A minibinder against a Nocardioidaceae metallopeptidase family protein

A tryptophan sits in a loop rich in proline and valine, near a helix bearing two arginines. This is the site on the target, a metallopeptidase family protein from a Nocardioidaceae bacterium, where a 70-residue minibinder is placed. Every structure and outcome below is predicted by a model, and none has been checked by experiment.

Target sequence: MLPGPLSPDARAAGPTSREEFDELVLSLVDRLGGRLEAELADVEFGTEDVPQVPTDWIDEPVPFGSHVRAGNRTPARIVLFRRPIEARTNTRLERAALVNEVLVEHIADLLGRDPAEIDP

Starting binder: DYIFDIKKVGDDFKVKLKIDGEEYEVLVHKDENGKLDVLLVIGKSSKEEIDKIDDFFDNNSEKYSDLFLQ

In silico complex, binder last:
Amino acid sequence: MLPGPLSPDARAAGPTSREEFDELVLSLVDRLGGRLEAELADVEFGTEDVPQVPTDWIDEPVPFGSHVRAGNRTPARIVLFRRPIEARTNTRLERAALVNEVLVEHIADLLGRDPAEIDP
Amino acid sequence: DYIFDIKKVGDDFKVKLKIDGEEYEVLVHKDENGKLDVLLVIGKSSKEEIDKIDDFFDNNSEKYSDLFLQ
């Protein structure tokens, strides 16, 4: 096992905020993939620190994620935005709940299903 | 490199800044400790430009925080 967050000294030099976010997202994607293996086989998941919005953005909700539907030679892609999610959550449990909700919402839209079908 | 406009938008702030002579517009959240976190970038920017904006706020929150009036 690599030296890591299991020791007090490793916590001081432990994973960055970005690494922790990426690991959280990956774990939740893996959980959903275990139940939706075939449906998600051709969907790519990623993270970015901040979204970019149009120059005419005004009073619109801050996006927590986005998706692009599959093209002729490109898979569908879902992206989670770290900074907005972290700004709205104070604990790892809250953050996991929001990340899961965002994932389910975008997966449901991509697959044309109710969110309850994705994560009952 | 510097901030030249701050406007409150709801619970957040729309900020204009200059980095390496280029202007950017972002939405910023000021948390309970006064830390300034970029939430999004308005308009098109490259990954390198976004990284510079993020670094600017990570390195300068304490310097500018009192200018963000809640």

The binder's fourth strand runs along the target loop, with V41 and the following G43 making backbone hydrogen bonds to it. The binder's D37 and D54 form salt bridges with target R83, and its D12 with target R88. Each design makes one or two swaps in the working design, the best binder so far, and is compared with it.

Design 1. L40Y, in the fourth strand, is inferior by the score. The leucine nestles among target P51, V53, W57 and V62. Tyrosine keeps these neighbors and reaches target P63 too, so lost contact is not the explanation. A rigid ring with a hydroxyl probably suits this nonpolar hollow less well.

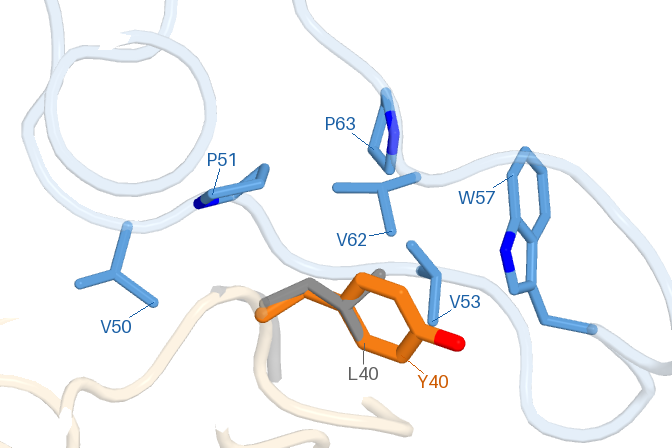
L40Y among target P51, V53, W57, V62 and P63, with the old side chain gray, the new one orange and target residues blue. Each close-up shows one of several predicted models, with close polar atoms joined by dashes; the text counts only contacts that most of the models share.

Design 2. L40H is far inferior by the score. The model cannot place this binder with confidence, so there are no new contacts to read. Histidine's polar nitrogens would plausibly lack partners among the nonpolar target side chains that surround leucine.

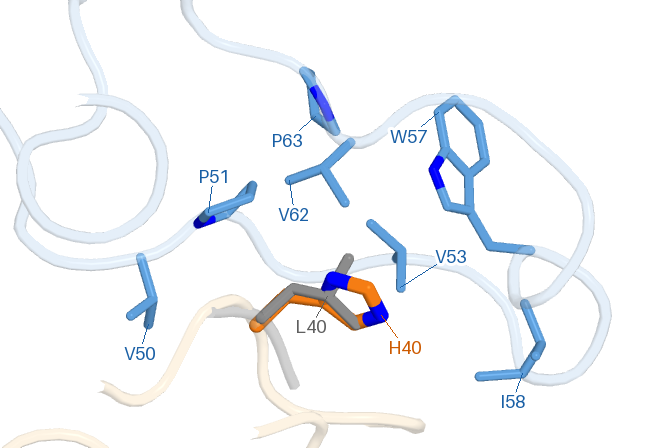
L40H with target P51, V53, W57 and V62.

Design 3. D12T and L39S together give an inferior score. In the second strand, threonine gives up the salt bridge to target R88. In the fourth, serine no longer reaches target A87 and R88, which leucine brushes. Binder V38 gains a backbone hydrogen bond to target R83, but the two swaps cannot be judged separately here.

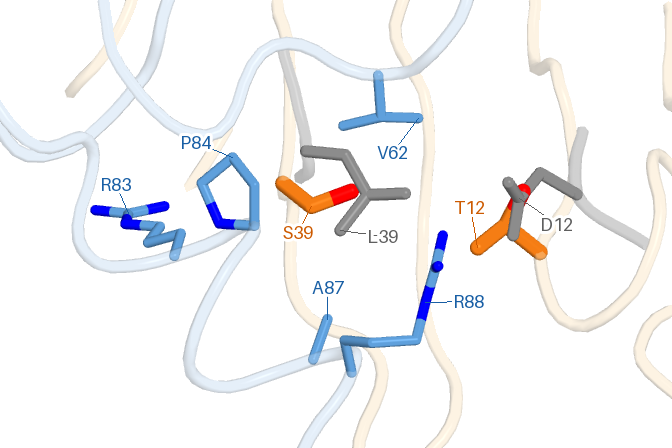
L39S and D12T with target R83, P84, A87 and R88.

Design 4. V9I leaves the score about level. This first-strand valine has no lasting contact with the target, and isoleucine only grazes target D59. The extra carbon seems too peripheral to matter.

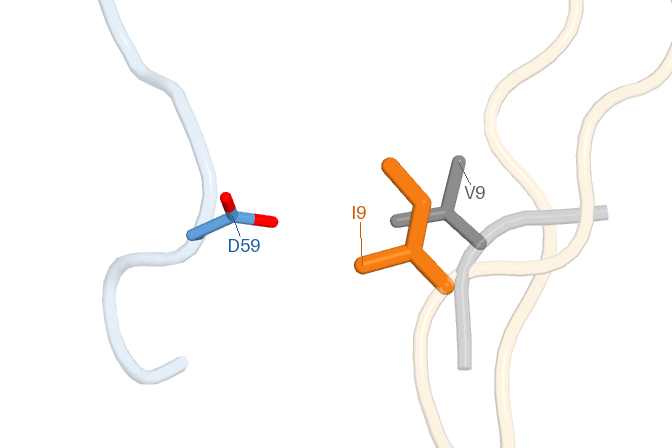
V9I with target D59.

Design 5. With K35V, the score is essentially unchanged. The fourth-strand lysine lies near target R83, positive beside positive, while valine makes no consistent contact. Any repulsion is probably mild, since both long side chains can bend away.

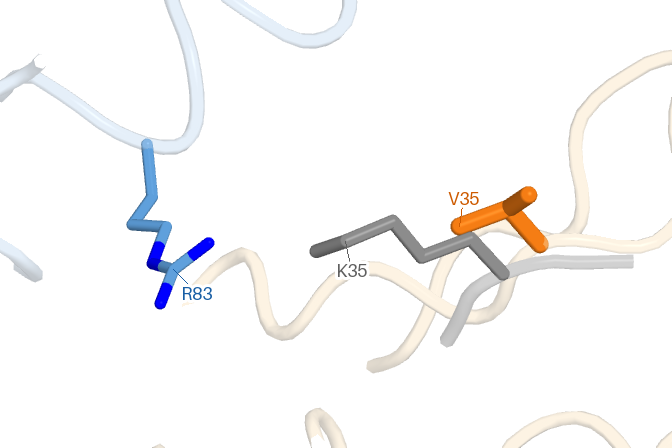
K35V with target R83.

Design 6. V41W scores about the same as the working design. Tryptophan preserves the backbone hydrogen bonds to target P51 and V53 and rests against target Q52, which binder I50 now leaves. Binder V38 and L39 also gain contacts with the target helix. Position 41 appears to work mainly through its backbone.

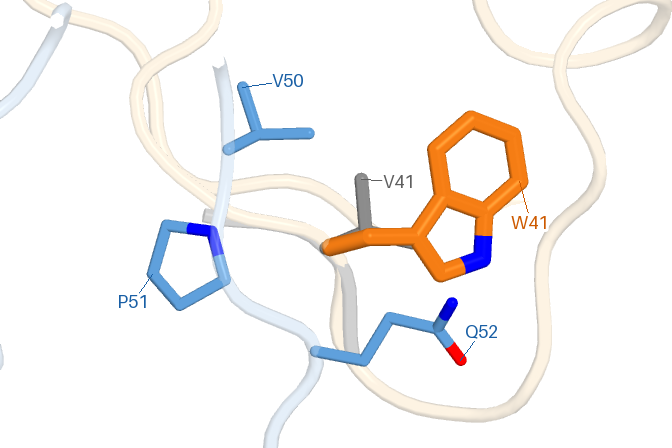
V41W with target V50, P51 and Q52.

Design 7. D5E makes no appreciable difference to the score. Neither acid holds a contact with the target from this first-strand position, and the charge is conserved.

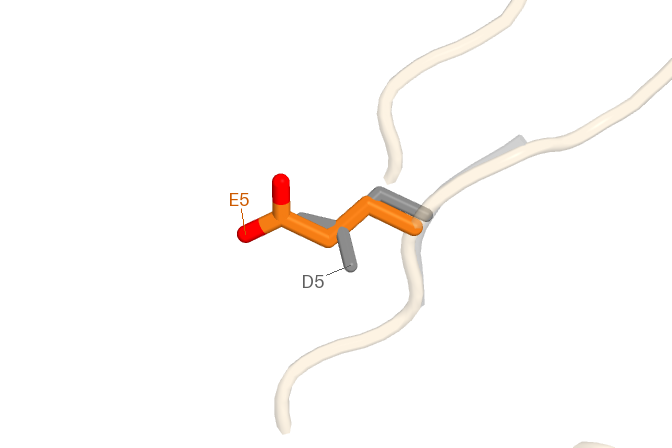
D5E, with no target residue close enough to draw.

Design 8. The pair L40N and K44E is far inferior by the score, and has no reliable placement. Asparagine puts an amide where leucine meets the target's nonpolar hollow, and glutamate reverses a loop charge that only skims target Q52. Earlier results at position 40 make L40N the likelier cause, though it is not tested alone.

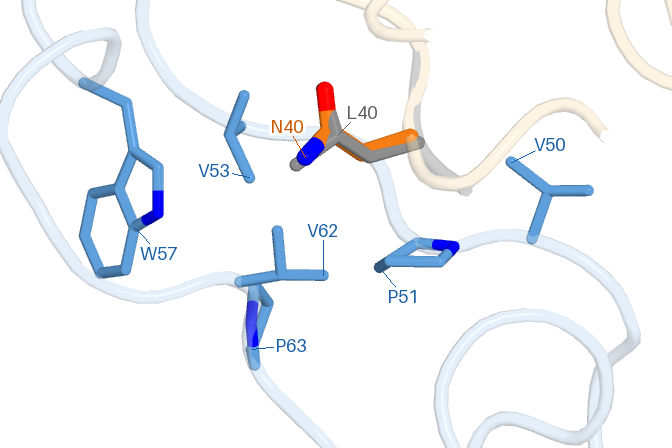
L40N with target P51, V53, W57 and V62.

Design 9. D12E holds the score roughly steady. The longer acid loses the salt bridge to target R88 and finds no replacement. That bridge therefore looks dispensable, which points toward L39S as the trouble in design 3 without proving it.

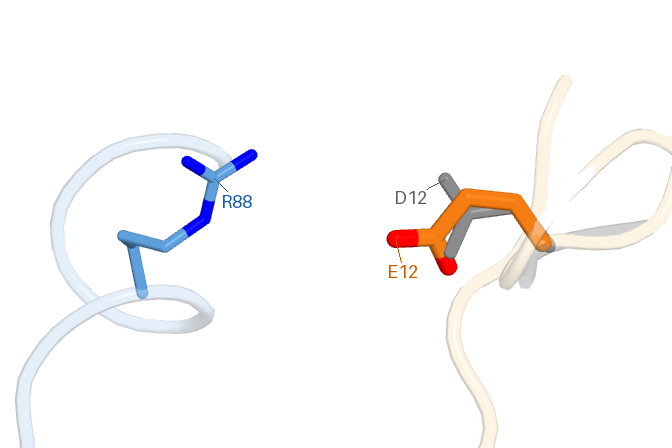
D12E with target R88.

Design 10. L27N is superior by the score and becomes the working design. In the third strand, leucine lies against target W57, whereas asparagine meets target V62. Binder L39 settles against target R83 and A87, and V38 gains a backbone hydrogen bond to R83. Binder I42 lets go of target V53, and I50 of target Q52. The smaller residue may let the binder reseat, but design 6 gains the same helix contacts without benefit, so the cause is uncertain.

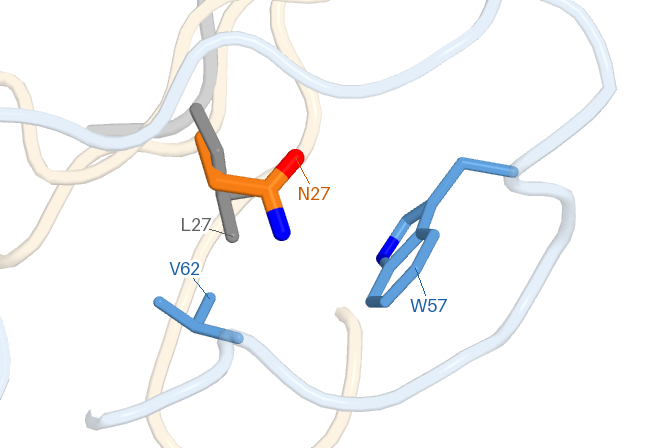
L27N with target W57 and V62.

Design 11. L39E yields a far inferior score. Leucine now lies against target R83, P84 and A87, and with glutamate the model finds no trustworthy arrangement. Nearby arginines might seem to welcome an acid, but proline, alanine and the arginine's hydrocarbon stem probably call for a nonpolar partner.

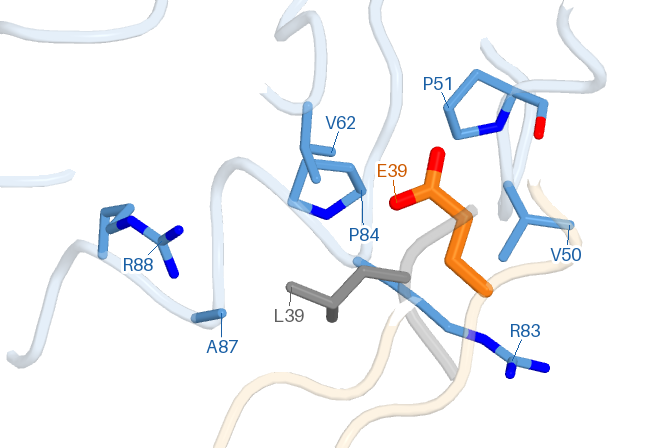
L39E laid onto the earlier design's pose, with target R83, P84, A87 and R88.

Design 12. I42Y is about even by the score. At the end of the fourth strand, isoleucine touches target T55, and tyrosine extends this to target V53 and W57. There is room for a ring, but the wider contact brings no evident gain.

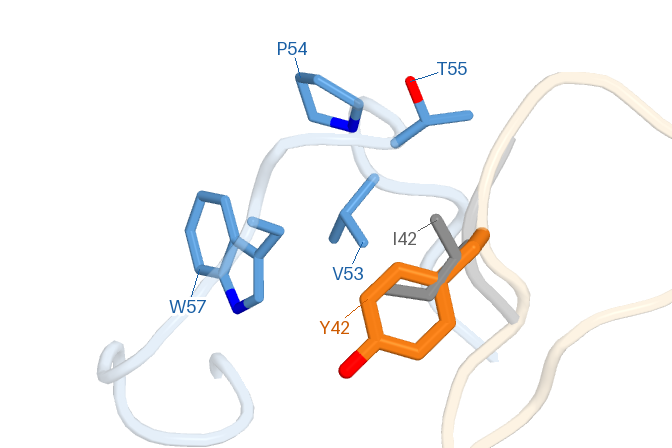
I42Y with target V53, T55 and W57.

Design 13. For G43L, the score is far inferior. This loop glycine makes a backbone hydrogen bond with target V53, while the leucine variant cannot be placed confidently. A side chain may crowd the target, or disfavor a turn that glycine adopts easily.

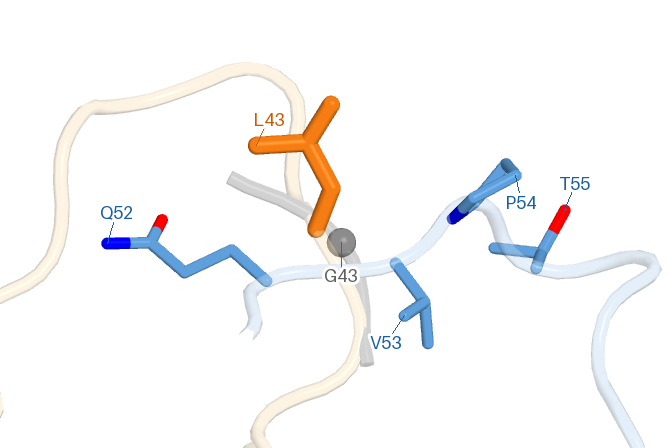
G43L with target Q52, V53, P54 and T55.

Design 14. K14R with I42L is superior by the score, and both swaps join N27 in the working design. At position 14, in the second strand, lysine's salt bridge to target D59 gives way to a hydrogen bond from arginine to the backbone of target W57. Leucine keeps target T55 and recovers V53. Either could help, and neither is isolated.

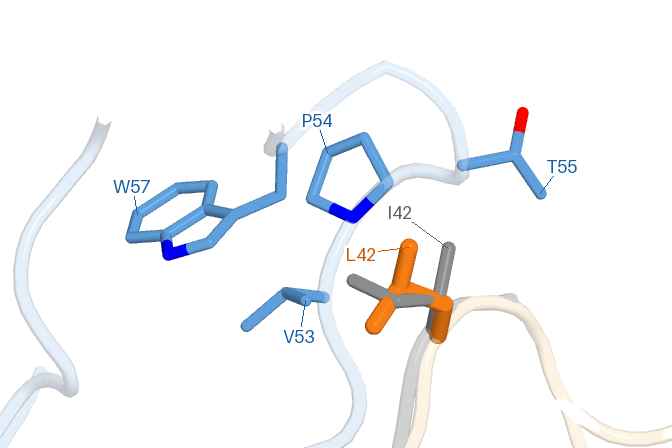
I42L with target V53, T55 and W57.

Design 15. L39F proves far inferior by the score. Phenylalanine retains target R83, P84 and A87 and adds V62, but binder L40 loses its own contact with V62. The ring may intrude on its neighbor's space. Together with the serine and glutamate results, this suggests that size and nonpolar character both count.

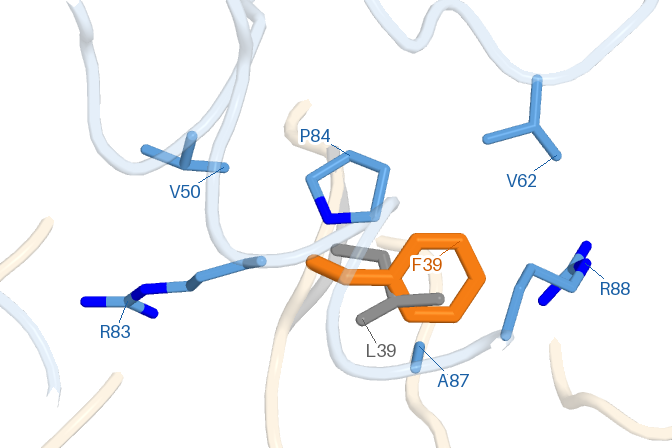
L39F with target V62, R83, P84 and A87.

Design 16. V38A, also in the fourth strand, is far inferior by the score. The backbone hydrogen bond to target R83 survives, so the contacts do not explain the drop. Valine favors strands more than alanine does and may support the binder's fold.

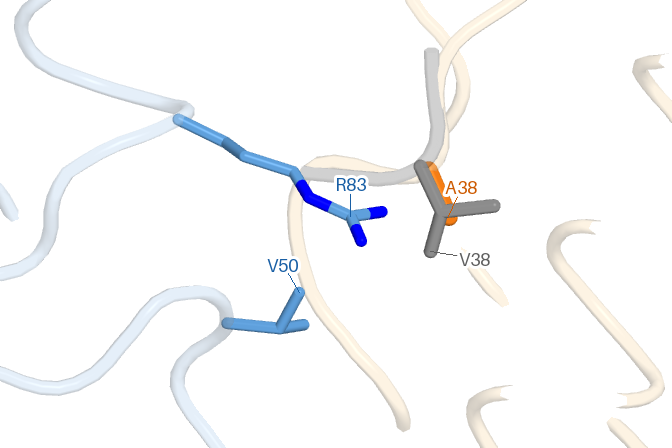
V38A with target V50 and R83.

Design 17. K44M brings no real change in the score. Lysine and methionine both just brush target Q52, so the positive charge at this loop position seems unnecessary.

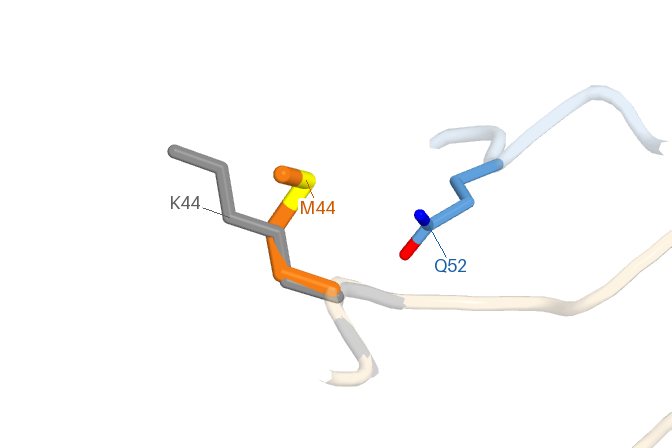
K44M with target Q52.

Design 18. The score for L42H is inferior. Histidine keeps target V53 but exchanges T55 for W57. Since tyrosine is tolerated here, bulk is an unlikely cause. Histidine's polarity or the lost T55 contact fits better.

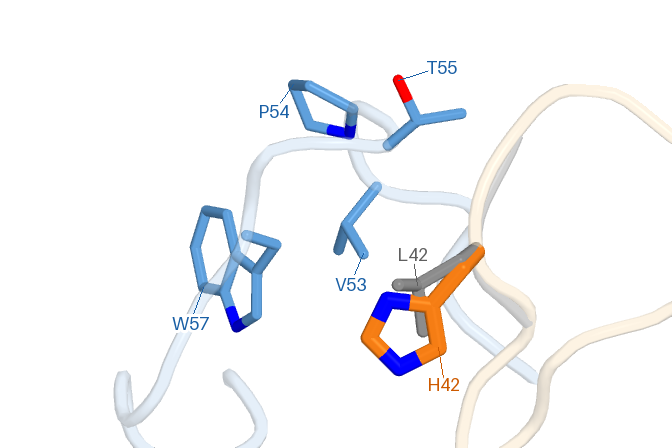
L42H with target V53, T55 and W57.

Design 19. D54L is far superior by the score and is carried forward. In the binder's first helix, aspartate bridges to target R83, while leucine lies against target D49. Binder L39 gains target V62 and I50 regains Q52, although D51 comes near the like-charged D49. Binder D12, N27 and V38 lose their contacts with target R88, V62 and R83, respectively. The aspartate sits close to target D49 in the starting complex, so removing its charge may relieve repulsion and let the helix settle.

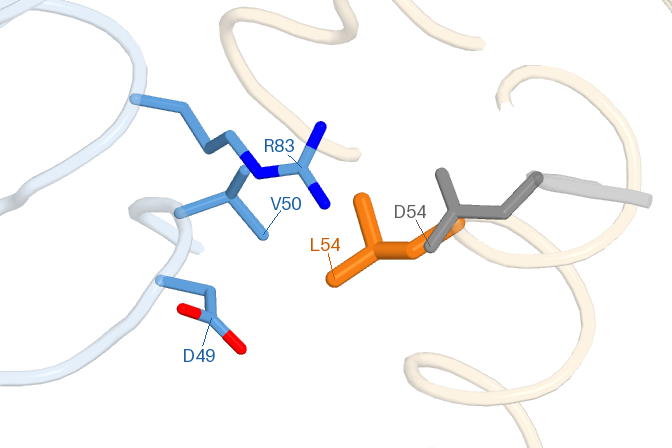
D54L with target D49, V50 and R83.

Design 19 is the best overall. It carries K14R, L27N, I42L and D54L, is far superior to the start by the score, and has a confidently predicted interface in which binder D58 forms a salt bridge with target R83.

Final binder: DYIFDIKKVGDDFRVKLKIDGEEYEVNVHKDENGKLDVLLVLGKSSKEEIDKILDFFDNNSEKYSDLFLQ

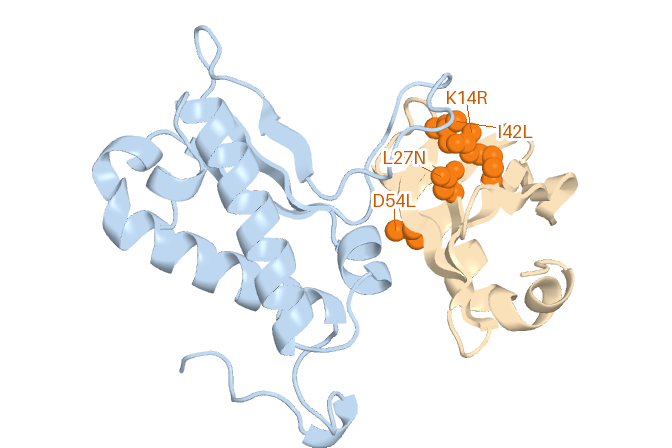
The final complex, with the target pale blue, the binder pale orange and side chains that differ from the start as orange spheres.

For this target, the predictions favor a strand paired with the loop at target P51 to V53, through the backbones of binder V41 and G43. They prefer leucine at 40, against target P51, V53 and V62, and leucine at 39, between target V62 and the helix. Valine at 38 and glycine at 43 are best kept. Position 42 suits a largely nonpolar side chain reaching target T55, and the favored leucine comes with arginine at 14. At the margins, the model prefers asparagine to leucine at 27, and strongly prefers leucine to aspartate at 54, beside target D49.

The swaps to avoid are polar or aromatic residues at 39 and 40, histidine at 42, a smaller residue at 38 and a bulky one at 43. Positions 5, 9, 12, 35, 41 and 44 tolerate the single swaps tried. In these predictions, a well-matched nonpolar fit along the strand appears to count for more than added contacts or any one salt bridge.